User: The target is an EPS-associated MarR family transcriptional regulator from Rhodobacterales: MTRREAAREEAHFQVLRLLGDNPELSTREIADAVGVSNGSAYYLLKALAEKGFVKFERFISSSHKGRYAYILTPKGLSEKSRLTARFLGRKLKQYEALQEEIAELRRDLEGAGDAGGVVAGKSGE
The starting minibinder is: MSKEEIKYKIKITIEFMQLALDFEKEELAETSDPEKRKEIREEYAEVREFLAKELKELLKELAQ

Computed backbone of the complex, before any changes:
Amino acid sequence: MTRREAAREEAHFQVLRLLGDNPELSTREIADAVGVSNGSAYYLLKALAEKGFVKFERFISSSHKGRYAYILTPKGLSEKSRLTARFLGRKLKQYEALQEEIAELRRDLEGAGDAGGVVAGKSGE
Amino acid sequence: MSKEEIKYKIKITIEFMQLALDFEKEELAETSDPEKRKEIREEYAEVREFLAKELKELLKELAQ
């Protein structure tokens, strides 16, 4: 999976997650929440709609003429769940790698103190 | 891509074109500030350009 494909998958997940919690957001509200341009939000939502994950409905009434809501389909809910599990797994791996890095840095700091920092470097200071 | 799949994507693209027109109209109705209105029009011009390009490509694929 390329870096561009991974970024696209993450953006798709962010949109699916957002719509699961907030089904009546406008395109601009979605763009603002995800941190992308209005045009990028249209691209993302169109791609999700083409895959059958999202649909939109027009409100046809005197007070809501021309208004739309983005709604997760059952397929979209399943995809949201799948991506949630995938991204959780990635986050756990990142957390474990970070813990290892922190432990490594602590050992380096303690080793430097034992070998040089306490004894040699700053004896007159 | 099957002809049915292409036709479905064309339908979605046309629906998004109408949706973008309706949201632009709604956003313009919410402000009289000339600078905000100019920004809104420019953003939706980009959206229309994207959708028009997508539609053109899908129509080419359908003709093949």
Where do they meet?

Advisor: The binder's two helices lie against the target's helical stretch around Y42, K46 and E50, reaching R28 and the strand residues F56, Y68 and Y70. Every structure and binding outcome here is computed, not measured.

User: What outcome would you anticipate from Y8A, K9Q and V47H?

Advisor: A large predicted decline, with no reliable pose. Binder Y8 loses its hydrogen bond to the target's A49 backbone, and polar histidine replaces the valine against target Y42. Either could matter, as could changing K9 beside target E50.

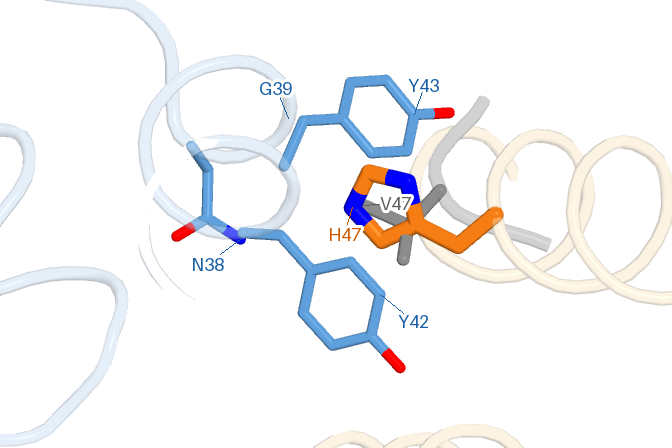
V47H near target G39, Y42 and Y43, with the old side chain gray, the new one orange and target residues blue. Dashes in these pictures mark polar contacts in a single prediction; the discussion ignores those that don't recur across predictions.

User: Would I12T with Q18S help or hurt?

Advisor: Hurt, by prediction. Threonine still meets target E50 but offers less hydrophobic surface, a possible cause. Binder position 18 only grazes the target with either side chain.

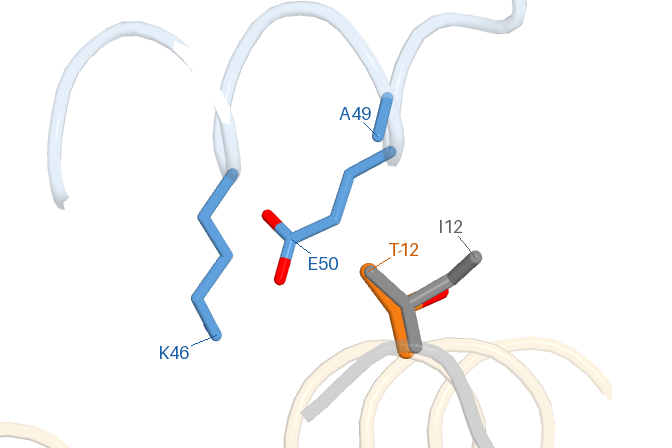
I12T with target K46, A49 and E50.

User: True or false: E15G with E26S strengthens binding.

Advisor: True, predicted binding improves, and this becomes the baseline. Binder position 15 nearly loses touch with target F56, and 26 gives up its salt bridge to target R67. Lost contacts don't explain the gain, though removing a charge beside an aromatic ring may help.

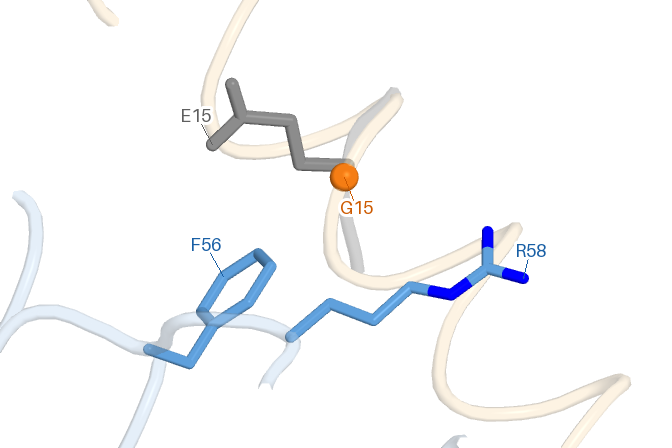
E15G with target F56 and R58.

User: Does the E43Y, F50W, L51Q variant show enhanced affinity?

Advisor: No, predicted affinity is greatly diminished, and the pose is uncertain. The binder's second helix loses E43's salt bridge to target R28, while the side chains around target K46 become bulkier at 50 and polar at 51.

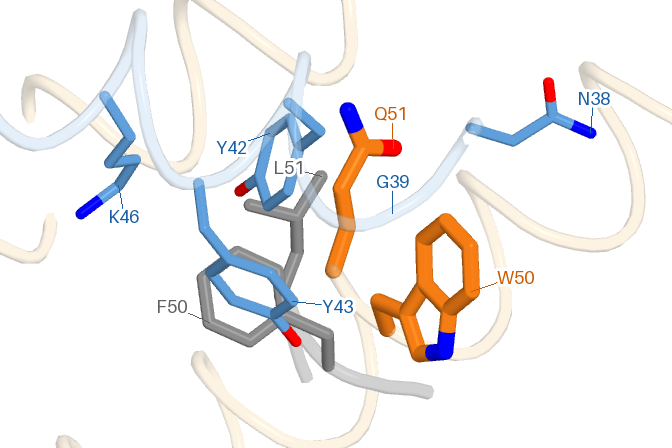
F50W and L51Q with target Y42, Y43 and K46.

User: How do F16M, I40S and Y44F affect recognition?

Advisor: Modelled recognition looks essentially the same. Methionine keeps target Y42, L45, K46 and F56 but loses A49 and Y70, while binder I12 gains F56, perhaps compensating. Binder F44 still rests on target Y42, and S40 merely brushes target R28.

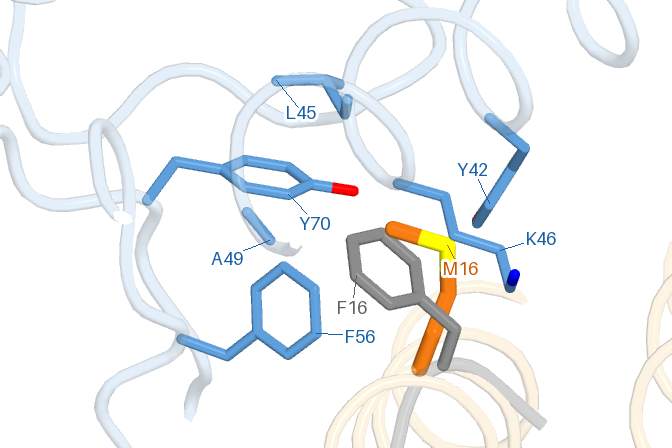
F16M with target Y42, L45, K46, A49, F56 and Y70.

User: Where does I12R, Q18T, V47M land relative to the baseline?

Advisor: Far below it in the predictions, without a dependable pose. Binder I12 sits against target A49 and E50, where a long, charged arginine may fit poorly. The valine on target Y42 also changes, so the cause is unresolved.

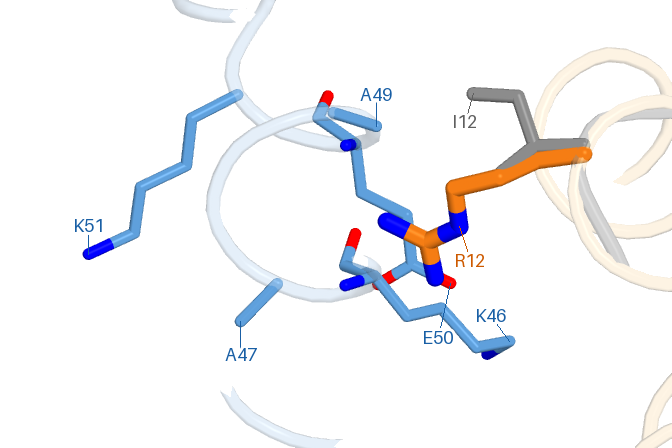
I12R laid onto the earlier design's pose, with target K46, A49, E50 and K51.

User: What would you expect from A20G, E27D and V47F?

Advisor: A steep predicted decline, with no trustworthy pose. Binder A20 and V47 both touch target Y42; glycine may loosen the helix, and phenylalanine may crowd that ring. Aspartate keeps E27's charge but has less reach toward target R28.

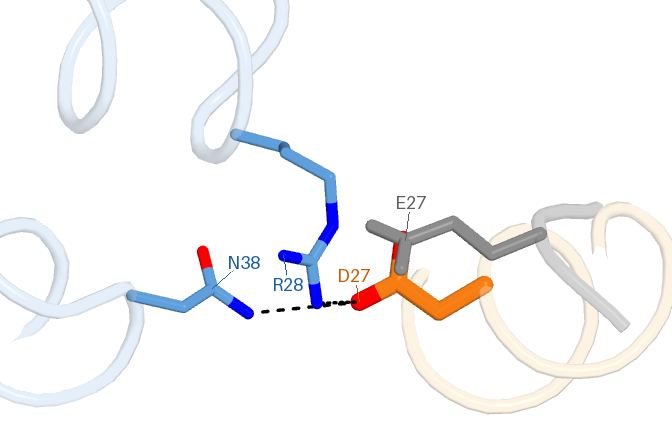
E27D with target R28 and N38.

User: Do F16L, D22N and E27S help or hurt?

Advisor: They hurt badly in the model, which finds no convincing pose. Leucine shrinks the binder's central hydrophobic side chain, asparagine alters the hydrogen-bond partner of target Y68, and serine cannot form a salt bridge with target R28.

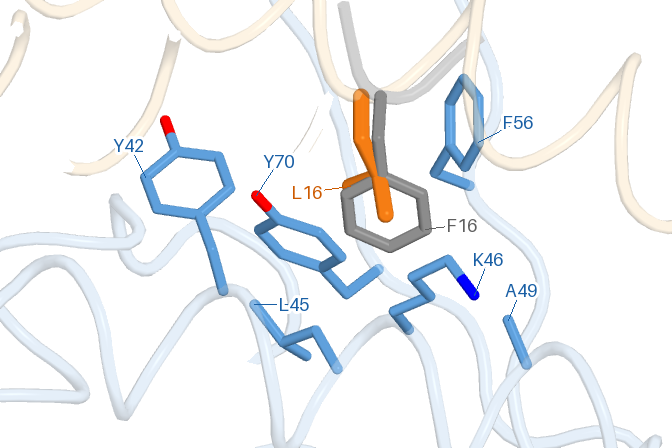
F16L with target Y42, L45, K46, F56 and Y70.

User: True or false: F23Y, E43V and V47A strengthen binding.

Advisor: False; predicted binding gets much weaker. Binder Y23 adds a hydrogen bond to the target's Y68 backbone, and A47 still touches target Y42. But V43 trades the R28 salt bridge for contact with target N38, and binder L51 leaves target K46. Those losses plausibly outweigh the new bond.

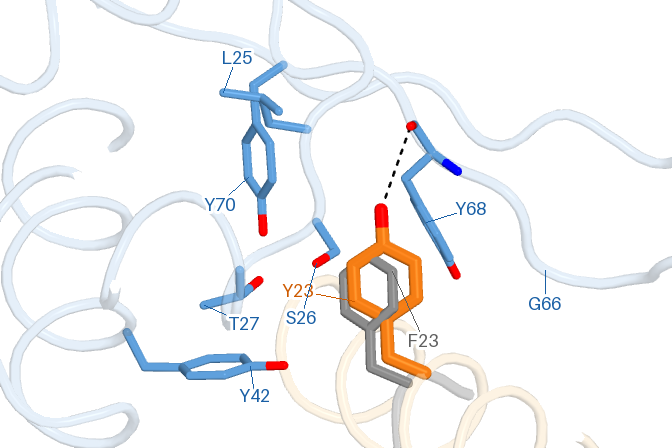
F23Y with target S26, T27 and Y68.

User: Is affinity enhanced by K11E with E54D?

Advisor: No, predicted affinity is comparable. Binder position 11 has no lasting target contact either way. Aspartate at 54 keeps the salt bridge to target K46 and no longer sits near target E50's like charge, with no evident benefit.

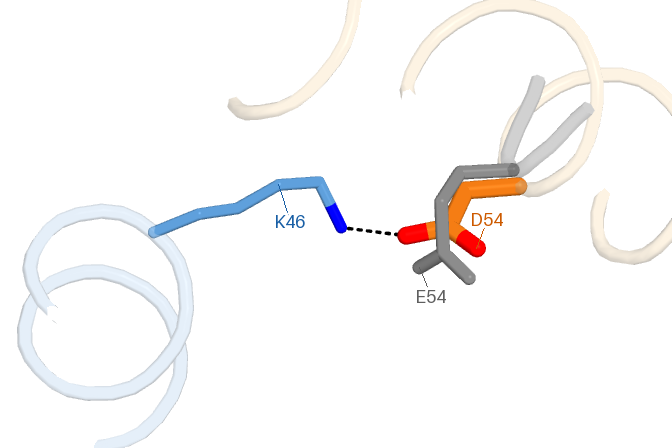
E54D with target K46.

User: What do F16E and E27R do to recognition?

Advisor: Modelled recognition suffers severely, and no pose is reliable. Glutamate brings charge to the hydrophobic patch around target L45 and F56, while arginine faces target R28 with a like charge. Both look unfavorable.

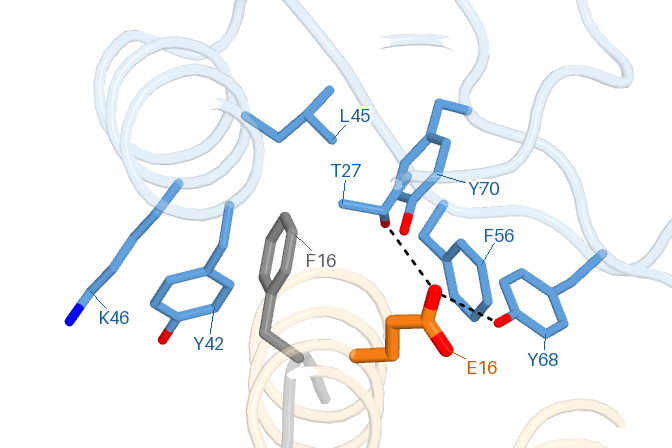
F16E with target Y42, L45, K46, F56 and Y70.

User: Where does K9N with V47W land?

Advisor: Far below the baseline, with an uncertain predicted pose. Tryptophan may be too large for valine's place against target Y42, though the binder also loses the lysine beside target E50.

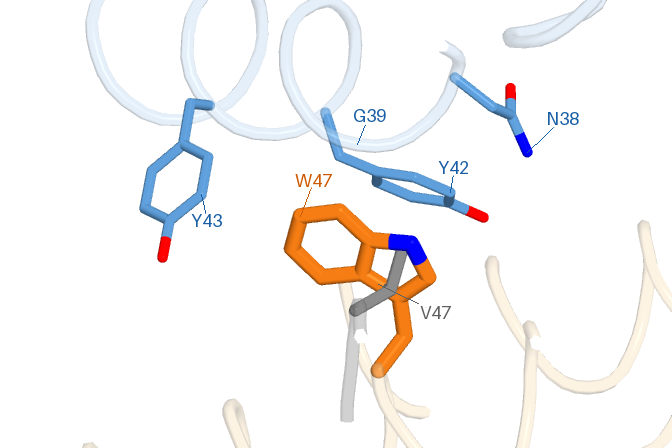
V47W with target G39, Y42 and Y43.

User: What would you anticipate from V47A with F50I?

Advisor: A large predicted decline, with no settled pose. Both mutations shrink the binder's second-helix face, probably leaving target Y42, Y43 and K46 less well covered.

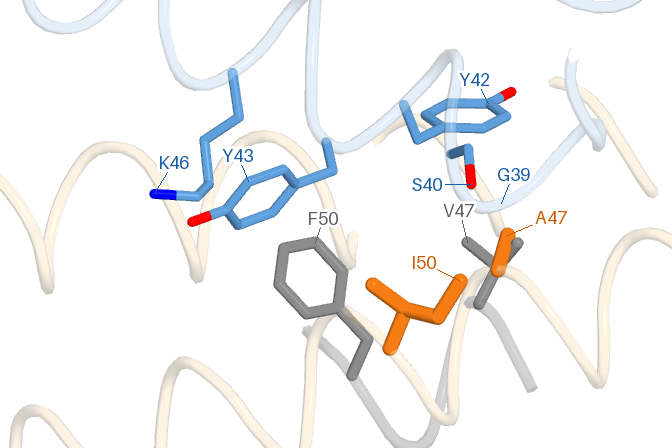
F50I and V47A with target Y42, Y43 and K46.

User: Would I12V, D22Y and F23L help or hurt?

Advisor: Hurt, greatly, and the predicted pose is unreliable. Bulky tyrosine replaces the aspartate bonded to target Y68. The other mutations trim side chains touching target A49 and E50, and S26 and T27, so no single cause stands out.

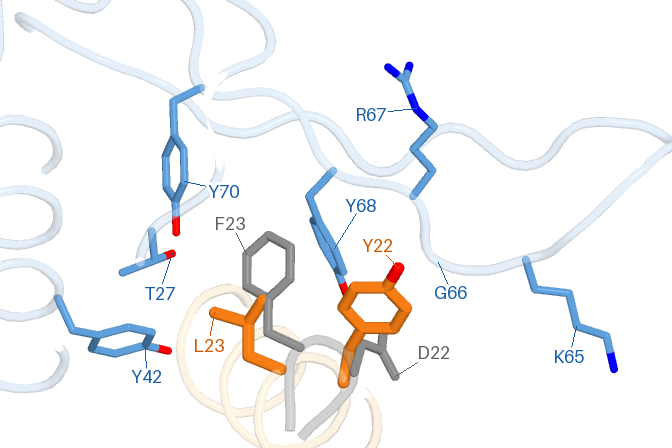
F23L and D22Y with target T27, R67 and Y68.

User: True or false: F16V with E54D strengthens binding.

Advisor: False; predicted binding is essentially unchanged. Valine retains only target K46 and F56, and binder F23 and F50 lose target T27 and K46 respectively. Binder D54 keeps its salt bridge and Y44 gains a hydrogen bond to target Y42, which may compensate. Position 16 apparently needs no ring.

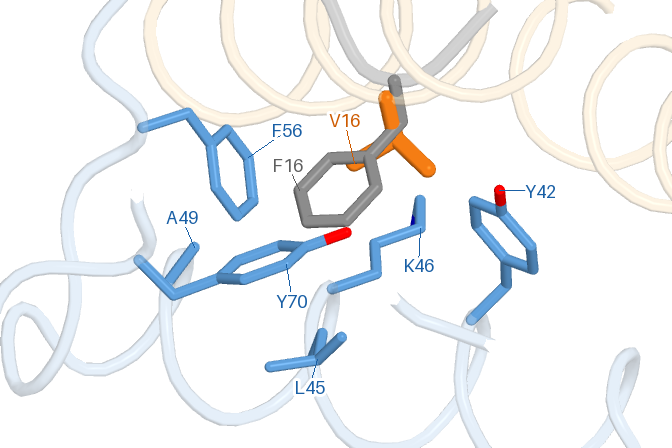
F16V with target L45, K46, F56 and Y70.

User: Does L19V, F23W, Y44K enhance affinity?

Advisor: No, predicted affinity drops sharply. Binder V19 loses target Y42 and Y70, and W23 swaps target T27 for R67. Binder K44 leaves target Y42 and brings positive charge near R28. Uncovering Y42 probably contributes.

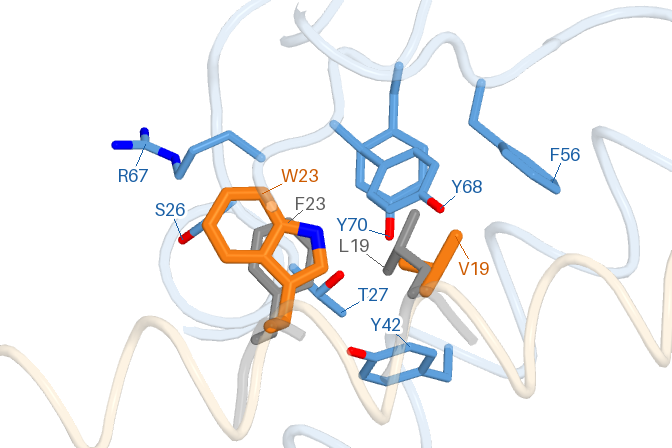
L19V and F23W with target Y42, F56, R67 and Y68.

User: How do F23N, V47I and E57K affect recognition?

Advisor: Modelled recognition improves, giving a new baseline. Binder N23 replaces ring packing with hydrogen bonds to target T27 and Y42, while I47 keeps Y42 and reaches target G39. Binder Y44 also bonds to that tyrosine as F16 leaves it, and K57 makes no persistent contact. Polar partners and a snugger fit around Y42 may explain the gain, but no mutation is isolated.

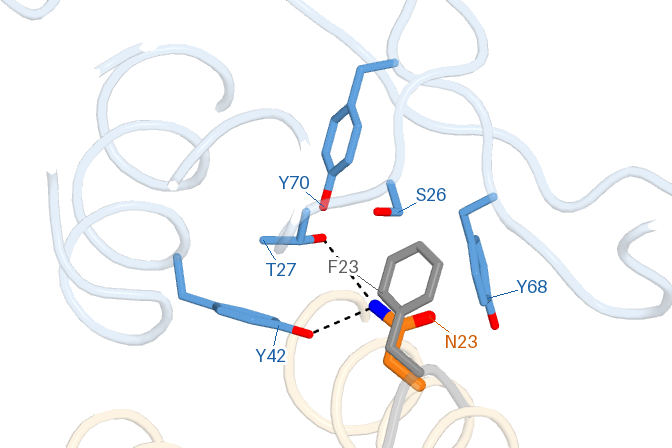
F23N with target S26, T27 and Y42.

User: Which design is best overall?

Advisor: The one carrying E15G, F23N, E26S, V47I and E57K, which ranks above the start with a confidently predicted interface: MSKEEIKYKIKITIGFMQLALDNEKSELAETSDPEKRKEIREEYAEIREFLAKELKKLLKELAQ

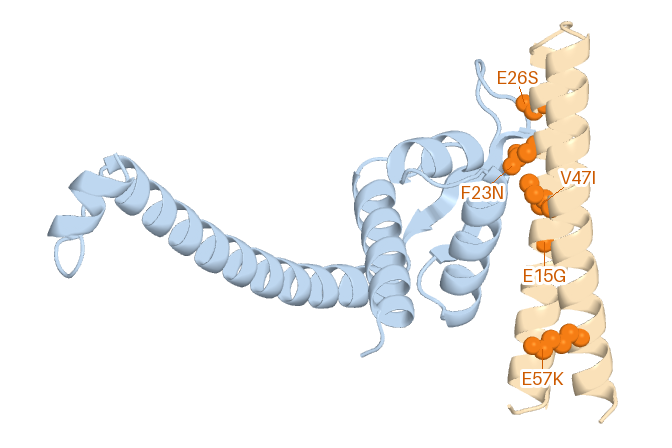
The final complex, with the target pale blue, the binder pale orange and side chains differing from the start as orange spheres.

User: What does this target want from a binder?

Advisor: The predictions favor surrounding target Y42 with hydrophobic binder residues L19, A20 and I47, plus hydrogen bonds from N23 and Y44. Binder position 16 suits a hydrophobic side chain against target K46 and F56, with methionine and valine tolerated in the combinations tried. The best design also keeps binder Y8 and I12 on target A49 and E50, and F50 and L51 against target K46.

Acids are favored around the edge: binder E27 and E43 for target R28, D22 for target R58 and Y68, and either acid at 54 for target K46. The glutamates at binder 15 and 26 appear dispensable.

The predictions argue against large rings or alanine at binder 47, charge at 12 or 16, and losing acids or adding positive charge near target R28. These mutations always come in groups, so each warning is an inference.